The target is a Vibrio protein annotated as pyridoxamine 5-phosphate oxidase, possibly a single domain of it. The binder is a nanobody, and both chains are numbered sequentially rather than by an antibody scheme.

Target sequence: MSINLSNLSASEKNKIELDKQASFLVWKLREAKAGPDEIDQAAAKIADDEEQASFLESVAKYKRVMGVA

Starting nanobody: QVQLQESGGGSVQAGGSLRLSCVASGSWDSILVTDWYRQAPGKQRELVAGILISGYTLYGDFVKGRFTISRDNAKNTVYLQMDSLKPEDTAVYYCAALDLSLPPGAPPYWGHGTQVTVSS

In silico complex, binder last:
């Protein structure tokens, strides 16, 4: 497939935004600006199961990167 | 490898303004977060402000809207605009960058700091 520069699906765009949100929430956790419940609350708001799973994978990734338990 | 150089520190009167710069050399595109920390003599280092590659920002509670962090990707530079400075803002200000190319959990790169002195 050649690269289609014009479009990402709605789900792909959502997952990109959720990855950004995951990095921010984990960063807040590292800096003691939020508790773990804020991450749980953000996950609970995601209606689509595939998108929710993607968000949680991103959280786990950024916890490893940032050295957060 | 990332190297950080802070600049823009100096002495000002209370109520004055300074703009600090943190210039990164090396792998700019892999930096996930850049933070400013400060440390006064005899005190612990504390977060002043930070900015993620995505553009999200955080500020220390003591900032109370007086400082603004920003990023200029063309210059590989993160700025800290400090307004309404108070004597208690006197400290060495350090830039720190967490680079995604580092192993997970590795400590960030640090600059060597720039002195800010605010006279009453």
């Amino acid at each position: 497939m050649s690269i289609n520069l014009s479009n990402l699906s709605a789900s792909e765009k959502n997952k990109i935004e959720l990855d950004k949100q995951a990095s921010f929430l984990v960063w807040k956790l590292r800096e003691a600006k939020a508790g773990p419940d804020e991450i749980d609350q953000a996950a609970a708001k995601i209606a689509d199961d595939e998108e929710q799973a993607s968000f949680l994978e991103s959280v786990a990734k950024y916890k490893r990167v940032m050295g957060v338990a | 490898q990332v190297q950080l150089q802070e600049s823009g520190g100096g002495s000002v009167q209370a109520g004055g303004s300074l703009r600090l710069s943190c210039v990164a050399s090396g792998s700019w595109d892999s930096i996930l977060v850049t933070d400013w920390y400060r440390q006064a003599p005899g005190k612990q280092r504390e977060l002043v402000a930070g900015i993620l590659i995505s553009g999200y920002t955080l500020y220390g509670d003591f900032v109370k809207g007086r400082f603004t962090i920003s990023r200029d990707n063309a210059k590989n530079t993160v700025y800290l605009q400090m307004d309404s400075l108070k004597p208690e803002d006197t400290a060495v200000y350090y830039c720190a960058a967490l680079d995604l190319s580092l192993p997970p959990g590795a400590p960030p790169y640090w600059g060597h700091g720039t002195q800010v002195t605010v006279s009453s």

The site is mostly helical. One stretch of the target presents D19, K20, S23, F24, W27, K28, R30 and E31, followed by loop residue K33, and another presents Y62, R64, V65 and M66, followed by G67. All structures and outcomes here are unverified predictions from a model. Each candidate is built on, and compared with, the working design, meaning the best so far.

## Candidate 1

Predicted affinity after L52S+Y56F+L102G is sharply reduced. In the starting binder, CDR2 residue L52 rests on the target's F24 and W27, Y56 lies against K20 and F24, and CDR3 residue L102 has no steady contact. The variant has no reliable pose, so the responsible swap is unclear.

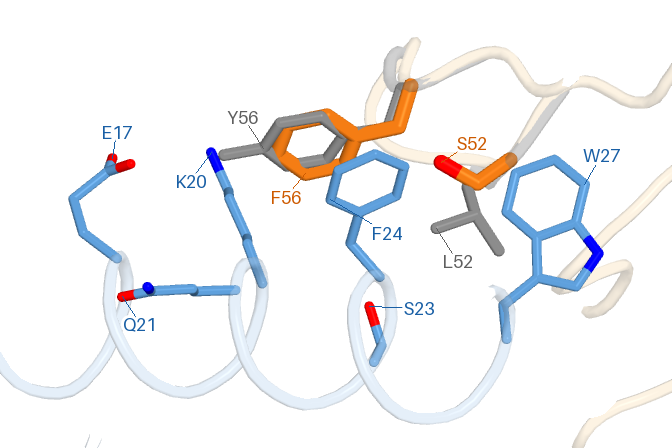
Y56F and L52S near target K20, F24 and W27, with old side chains gray, new ones orange and target residues blue. The close-ups each come from a single predicted structure, whose polar contacts are dashed; the text goes by what most predictions agree on, which may be fewer bonds.

## Candidate 2

The L52W+Y56V+T57L variant's predicted affinity decreases greatly, leaving no dependable pose. Tryptophan may crowd the target's F24 and W27, while valine gives up the ring that lay against K20 and F24. The binder's T57 only grazed the target.

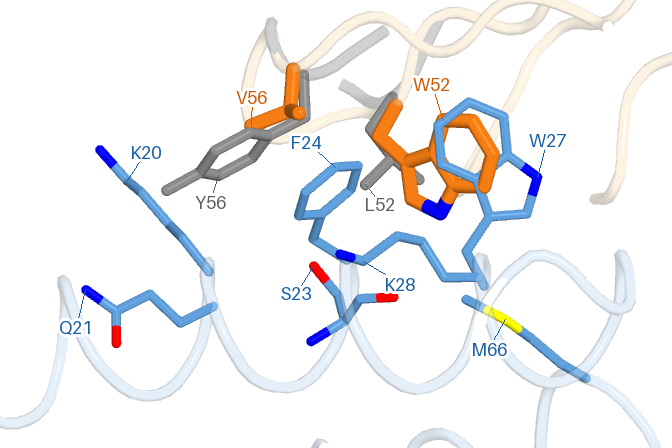
Y56V and L52W, laid onto the earlier pose, near target K20, F24 and W27.

## Candidate 3

The T57V+L98M+G105K variant's modelled engagement likely fades badly, and its placement is uncertain. In CDR3, L98 touched target M66, and G105 made backbone hydrogen bonds with R64 and V65. A side chain at 105 may disturb that close approach.

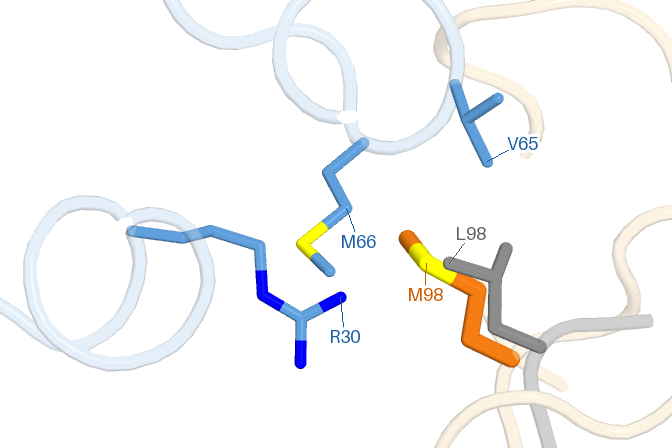
L98M near target R30, V65 and M66.

## Candidate 4

Predicted affinity after I51V+L52K+S54R+Y56F is much reduced, with no settled pose. These CDR2 swaps put lysine where leucine met the target's aromatic rings, and arginine beside target K20. Both charges are plausibly unwelcome, though neither is tested alone.

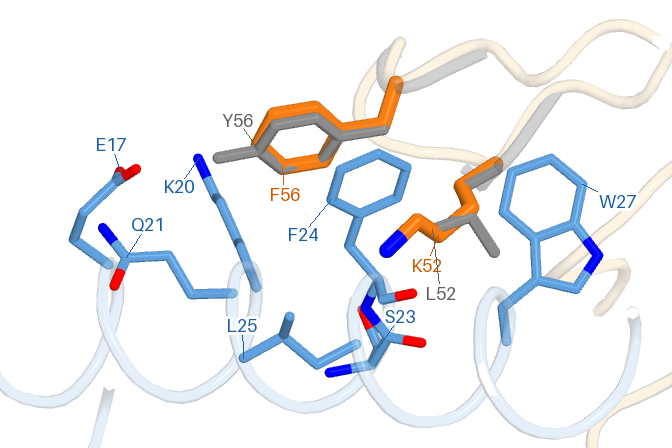
L52K and Y56F, laid onto the earlier pose, near target K20, F24 and W27.

## Candidate 5

The Y56F+T57Y+G105E variant's computed affinity decreases steeply, and no convincing complex forms. It enlarges a marginal contact at 57 and again replaces the glycine that bonded to target R64 and V65. Opposite charges at 105 have now accompanied the same result, hinting at a matter of space or backbone shape.

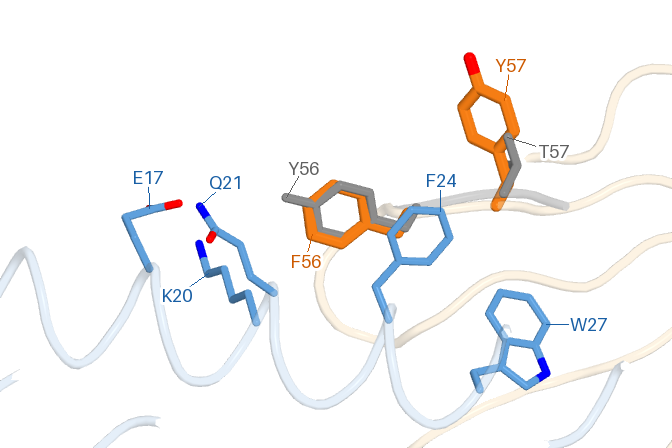
Y56F and T57Y near target K20, F24 and W27.

## Candidate 6

The V33I+S54Y+Y56F variant's modelled engagement likely intensifies greatly, and it becomes the working design. In CDR1, I33 keeps valine's contact with target W27 and also reaches M66. Where S54 touched only K20, Y54 packs against K20 and S23 and hydrogen-bonds to Y62. F56 still covers K20 and F24.

The larger side chains appear to tie the two stretches of the site together, although framework Y37 loses its hydrogen bond to target E31.

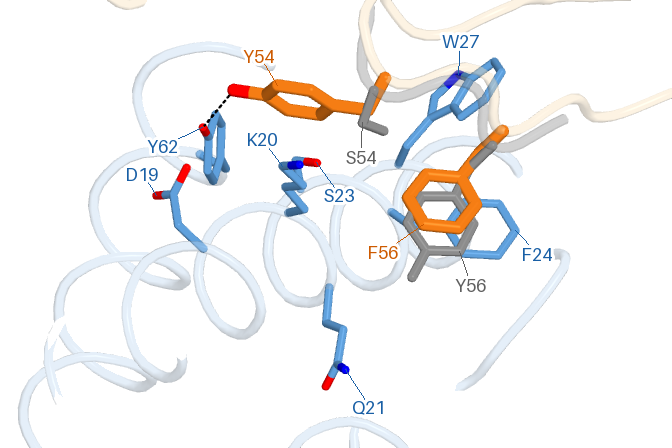
Y56F and S54Y near target K20, S23, F24 and Y62.

## Candidate 7

Predicted affinity after L52I+L98F+G105S is heavily reduced, and the pose is unresolved. Isoleucine changes the branching against target F24 and W27, and phenylalanine adds bulk by M66. G105 only brushed R64 and V65 in the working design, so lost bonds there are not an evident explanation.

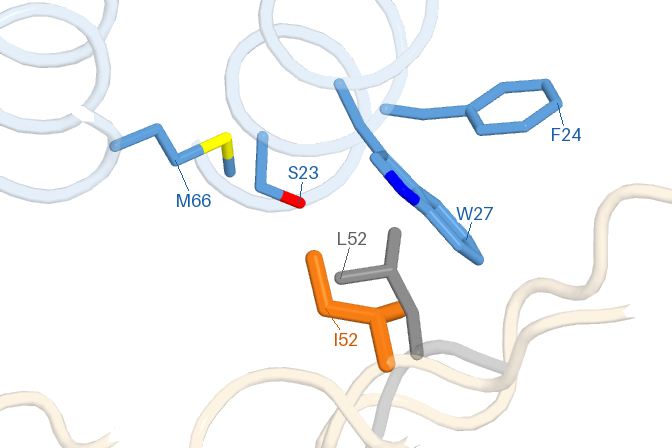
L52I near target F24, W27 and M66.

## Candidate 8

The D35G+Y54D+P104Y variant's predicted affinity decreases markedly, without a trustworthy pose. The binder gives up the D35 salt bridge to target R30, the proline against R64, and the Y54 ring. Aspartate is probably too short to reach Y62 and may be repelled by nearby D19.

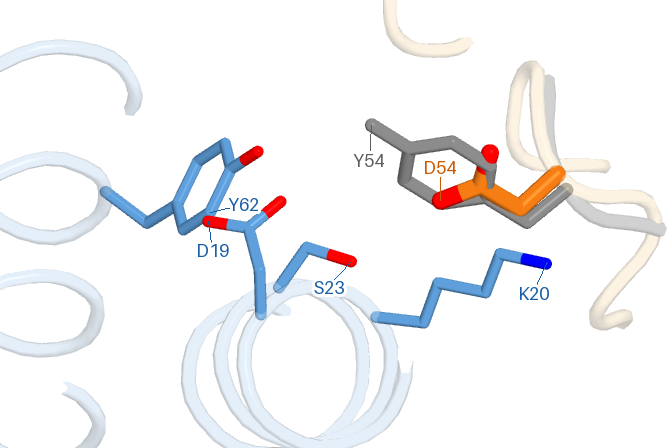
Y54D near target D19, K20, S23 and Y62.

## Candidate 9

The I33V+I53N+Y54S variant's modelled engagement likely fades. V33 keeps target W27 but loses M66, and S54 keeps K20 but loses S23 and Y62. Position 53 has no steady contact either way. F56 is still present, which suggests that the larger residues at 33 and 54, or one of them, contributed to the earlier gain.

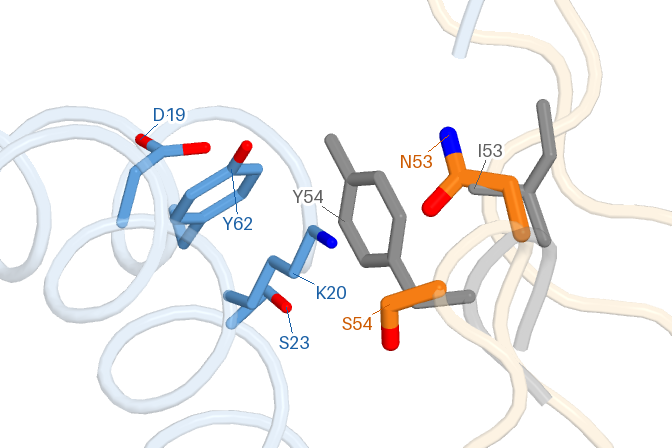
Y54S and I53N near target K20, S23 and Y62.

## Candidate 10

Predicted affinity after I51M+F56Y+L58F+Y59F is strongly reduced, with no clear pose. The binder's L58 sat among target F24, W27, K28, E31 and K33, where a rigid ring may fit poorly. I51 was peripheral, and Y59 bonded to K33 through its backbone, which phenylalanine could also do.

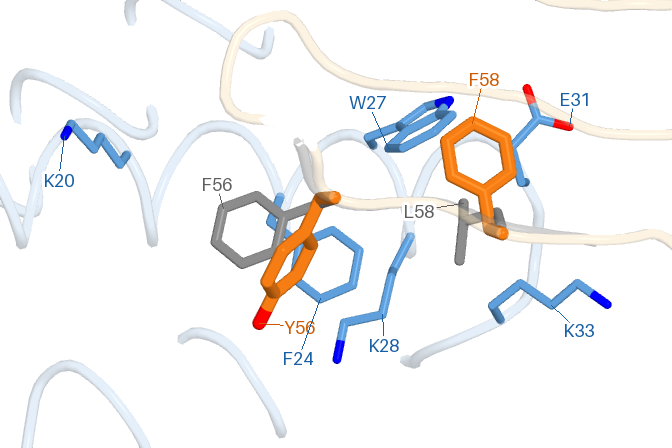
L58F and F56Y, laid onto the earlier pose, near target F24, W27 and K28.

## Candidate 11

The L32P+F56M+L98F variant's computed affinity decreases drastically, and the model cannot place it reliably. Proline may distort CDR1 where L32 met target Y62. Methionine removes the flat ring against K20 and F24, and phenylalanine again adds bulk by M66.

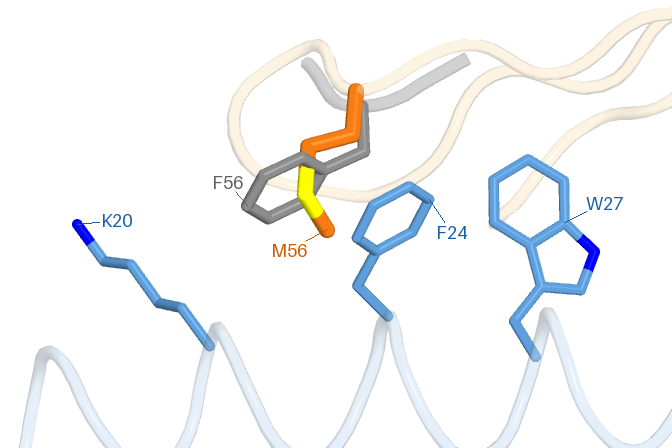
F56M, laid onto the earlier pose, near target K20, F24 and W27.

## Candidate 12

The D35N+L52S+L100R variant's modelled engagement likely intensifies, and all three swaps are carried forward. D35 paired with target R30 but also lay near E31. Neutral N35 trades that salt bridge for a hydrogen bond to E31, plausibly relieving repulsion.

S52 keeps W27 but loses F24, and R100 only skims V65, where leucine had packed. These thinner contacts do not explain the gain. L52S also appeared in candidate 1, so it is tolerable in at least some company.

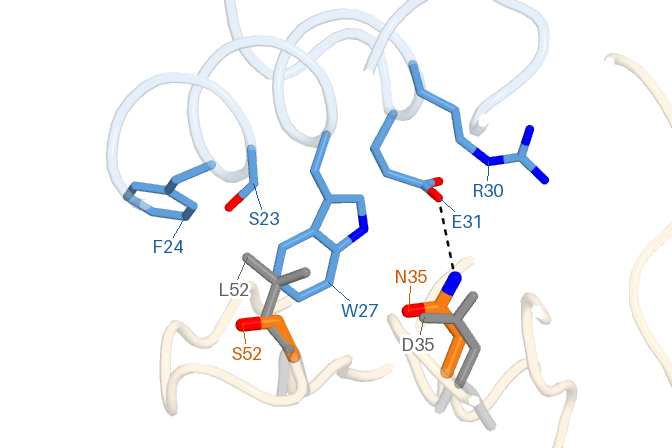
L52S and D35N near target F24, W27, R30 and E31.

## Candidate 13

Predicted affinity after L32F+G50R+S52P is severely reduced, leaving no credible pose. The binder's G50 and S52 both bordered target W27, so arginine may lack room and proline may bend CDR2. Phenylalanine also enlarges the residue that met Y62 and M66.

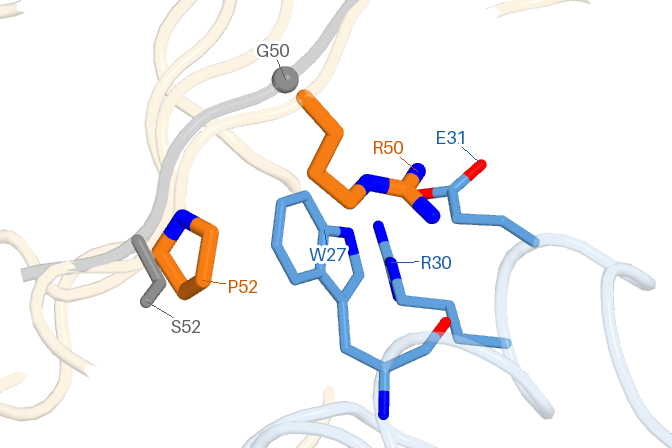
G50R and S52P, laid onto the earlier pose, near target W27, R30 and E31.

## Candidate 14

The T57I+Y59F+L98I+L102G variant's predicted affinity increases, making it the working design. I98 packs against target R30, whereas leucine touched M66. I57 remains marginal, F59 retains the backbone bond to K33, and position 102 still has no steady contact.

Elsewhere, binder N35 gains a hydrogen bond to W27, Y37 gains one to R30, and L58 picks up K33, while L32 loses M66. A small resettling of the interface may explain the gain, but no swap is isolated.

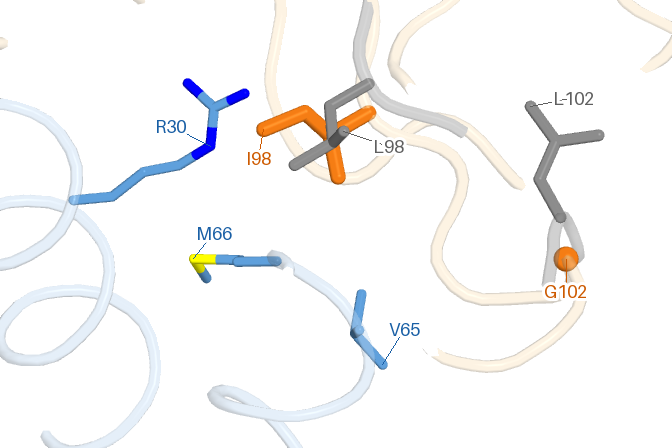
L98I and L102G near target R30, V65 and M66.

## Candidate 15

The I33L+G50Y+Y54D variant's modelled engagement likely fades substantially, with its position undetermined. Leucine reshapes the contact with target W27 and M66, and tyrosine at 50 may crowd W27. Aspartate again removes the ring that reached S23 and Y62.

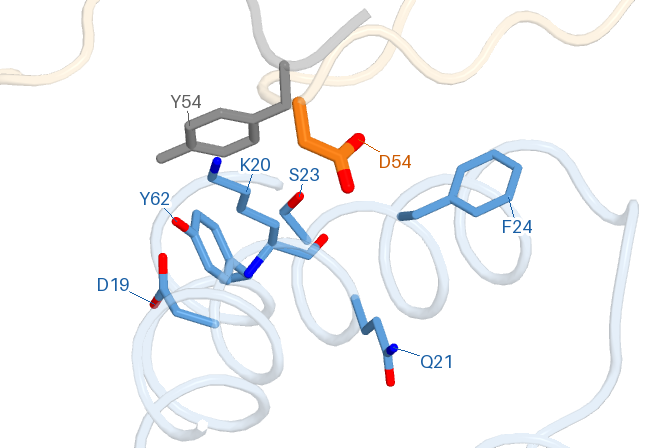
Y54D, laid onto the earlier pose, near target D19, K20, S23 and Y62.

## Candidate 16

Predicted affinity after N35D+Y54S+F56Y+I98L is greatly reduced. These swaps restore starting residues. D35 loses the hydrogen bonds to target W27 and E31 and puts like charges together. S54 loses S23 and Y62, Y56 loses W27, and L98 returns from R30 to M66. Binder P104 regains R64, but Y37 lets go of R30 and L58 of K33. Together, the losses seem enough to explain the drop.

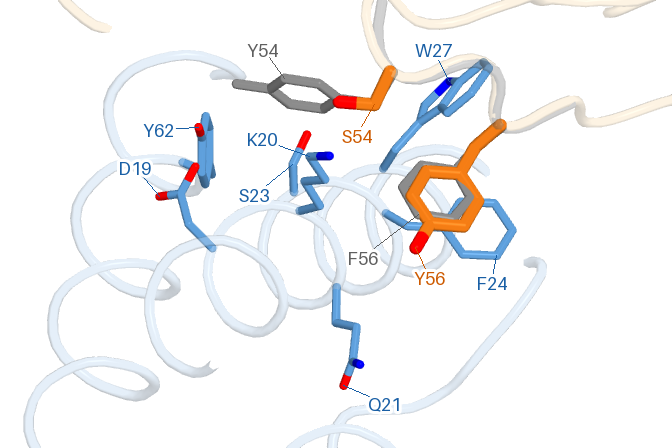
F56Y and Y54S near target K20, F24, W27 and Y62.

## The resulting design

Candidate 14 is the best overall, with a confidently modelled interface and much stronger predicted binding than the start. It carries V33I+D35N+L52S+S54Y+Y56F+T57I+Y59F+L98I+L100R+L102G.

Final sequence: QVQLQESGGGSVQAGGSLRLSCVASGSWDSILITNWYRQAPGKQRELVAGISIYGFILFGDFVKGRFTISRDNAKNTVYLQMDSLKPEDTAVYYCAAIDRSGPPGAPPYWGHGTQVTVSS

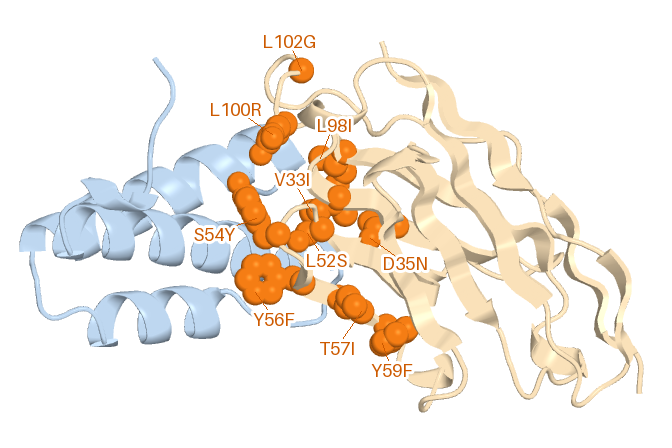
The final complex, with the target pale blue, the binder pale orange and changed side chains as orange spheres.

## What the target wants

The predictions favor hydrophobic cover over the target's F24 and W27, supplied by binder I33, F56 and L58, with I33 also reaching M66. They favor tyrosine at 54, spanning K20 and S23 and bonding to Y62, which L32 also touches. Around the target's R30 and E31, neutral hydrogen-bonding residues at 35 and 37 fit well, alongside aliphatic L47 and I98. Target K33 is held by the binder's D61 and the backbone at 59, and R64 by the backbone of G105.

The designs predicted to bind worse suggest avoiding aspartate or serine at 54, an acid at 35, non-aromatic residues at 56, rings at 58 or 98, and replacement of G50 or G105. Every swap came in a group, so these preferences remain inferences.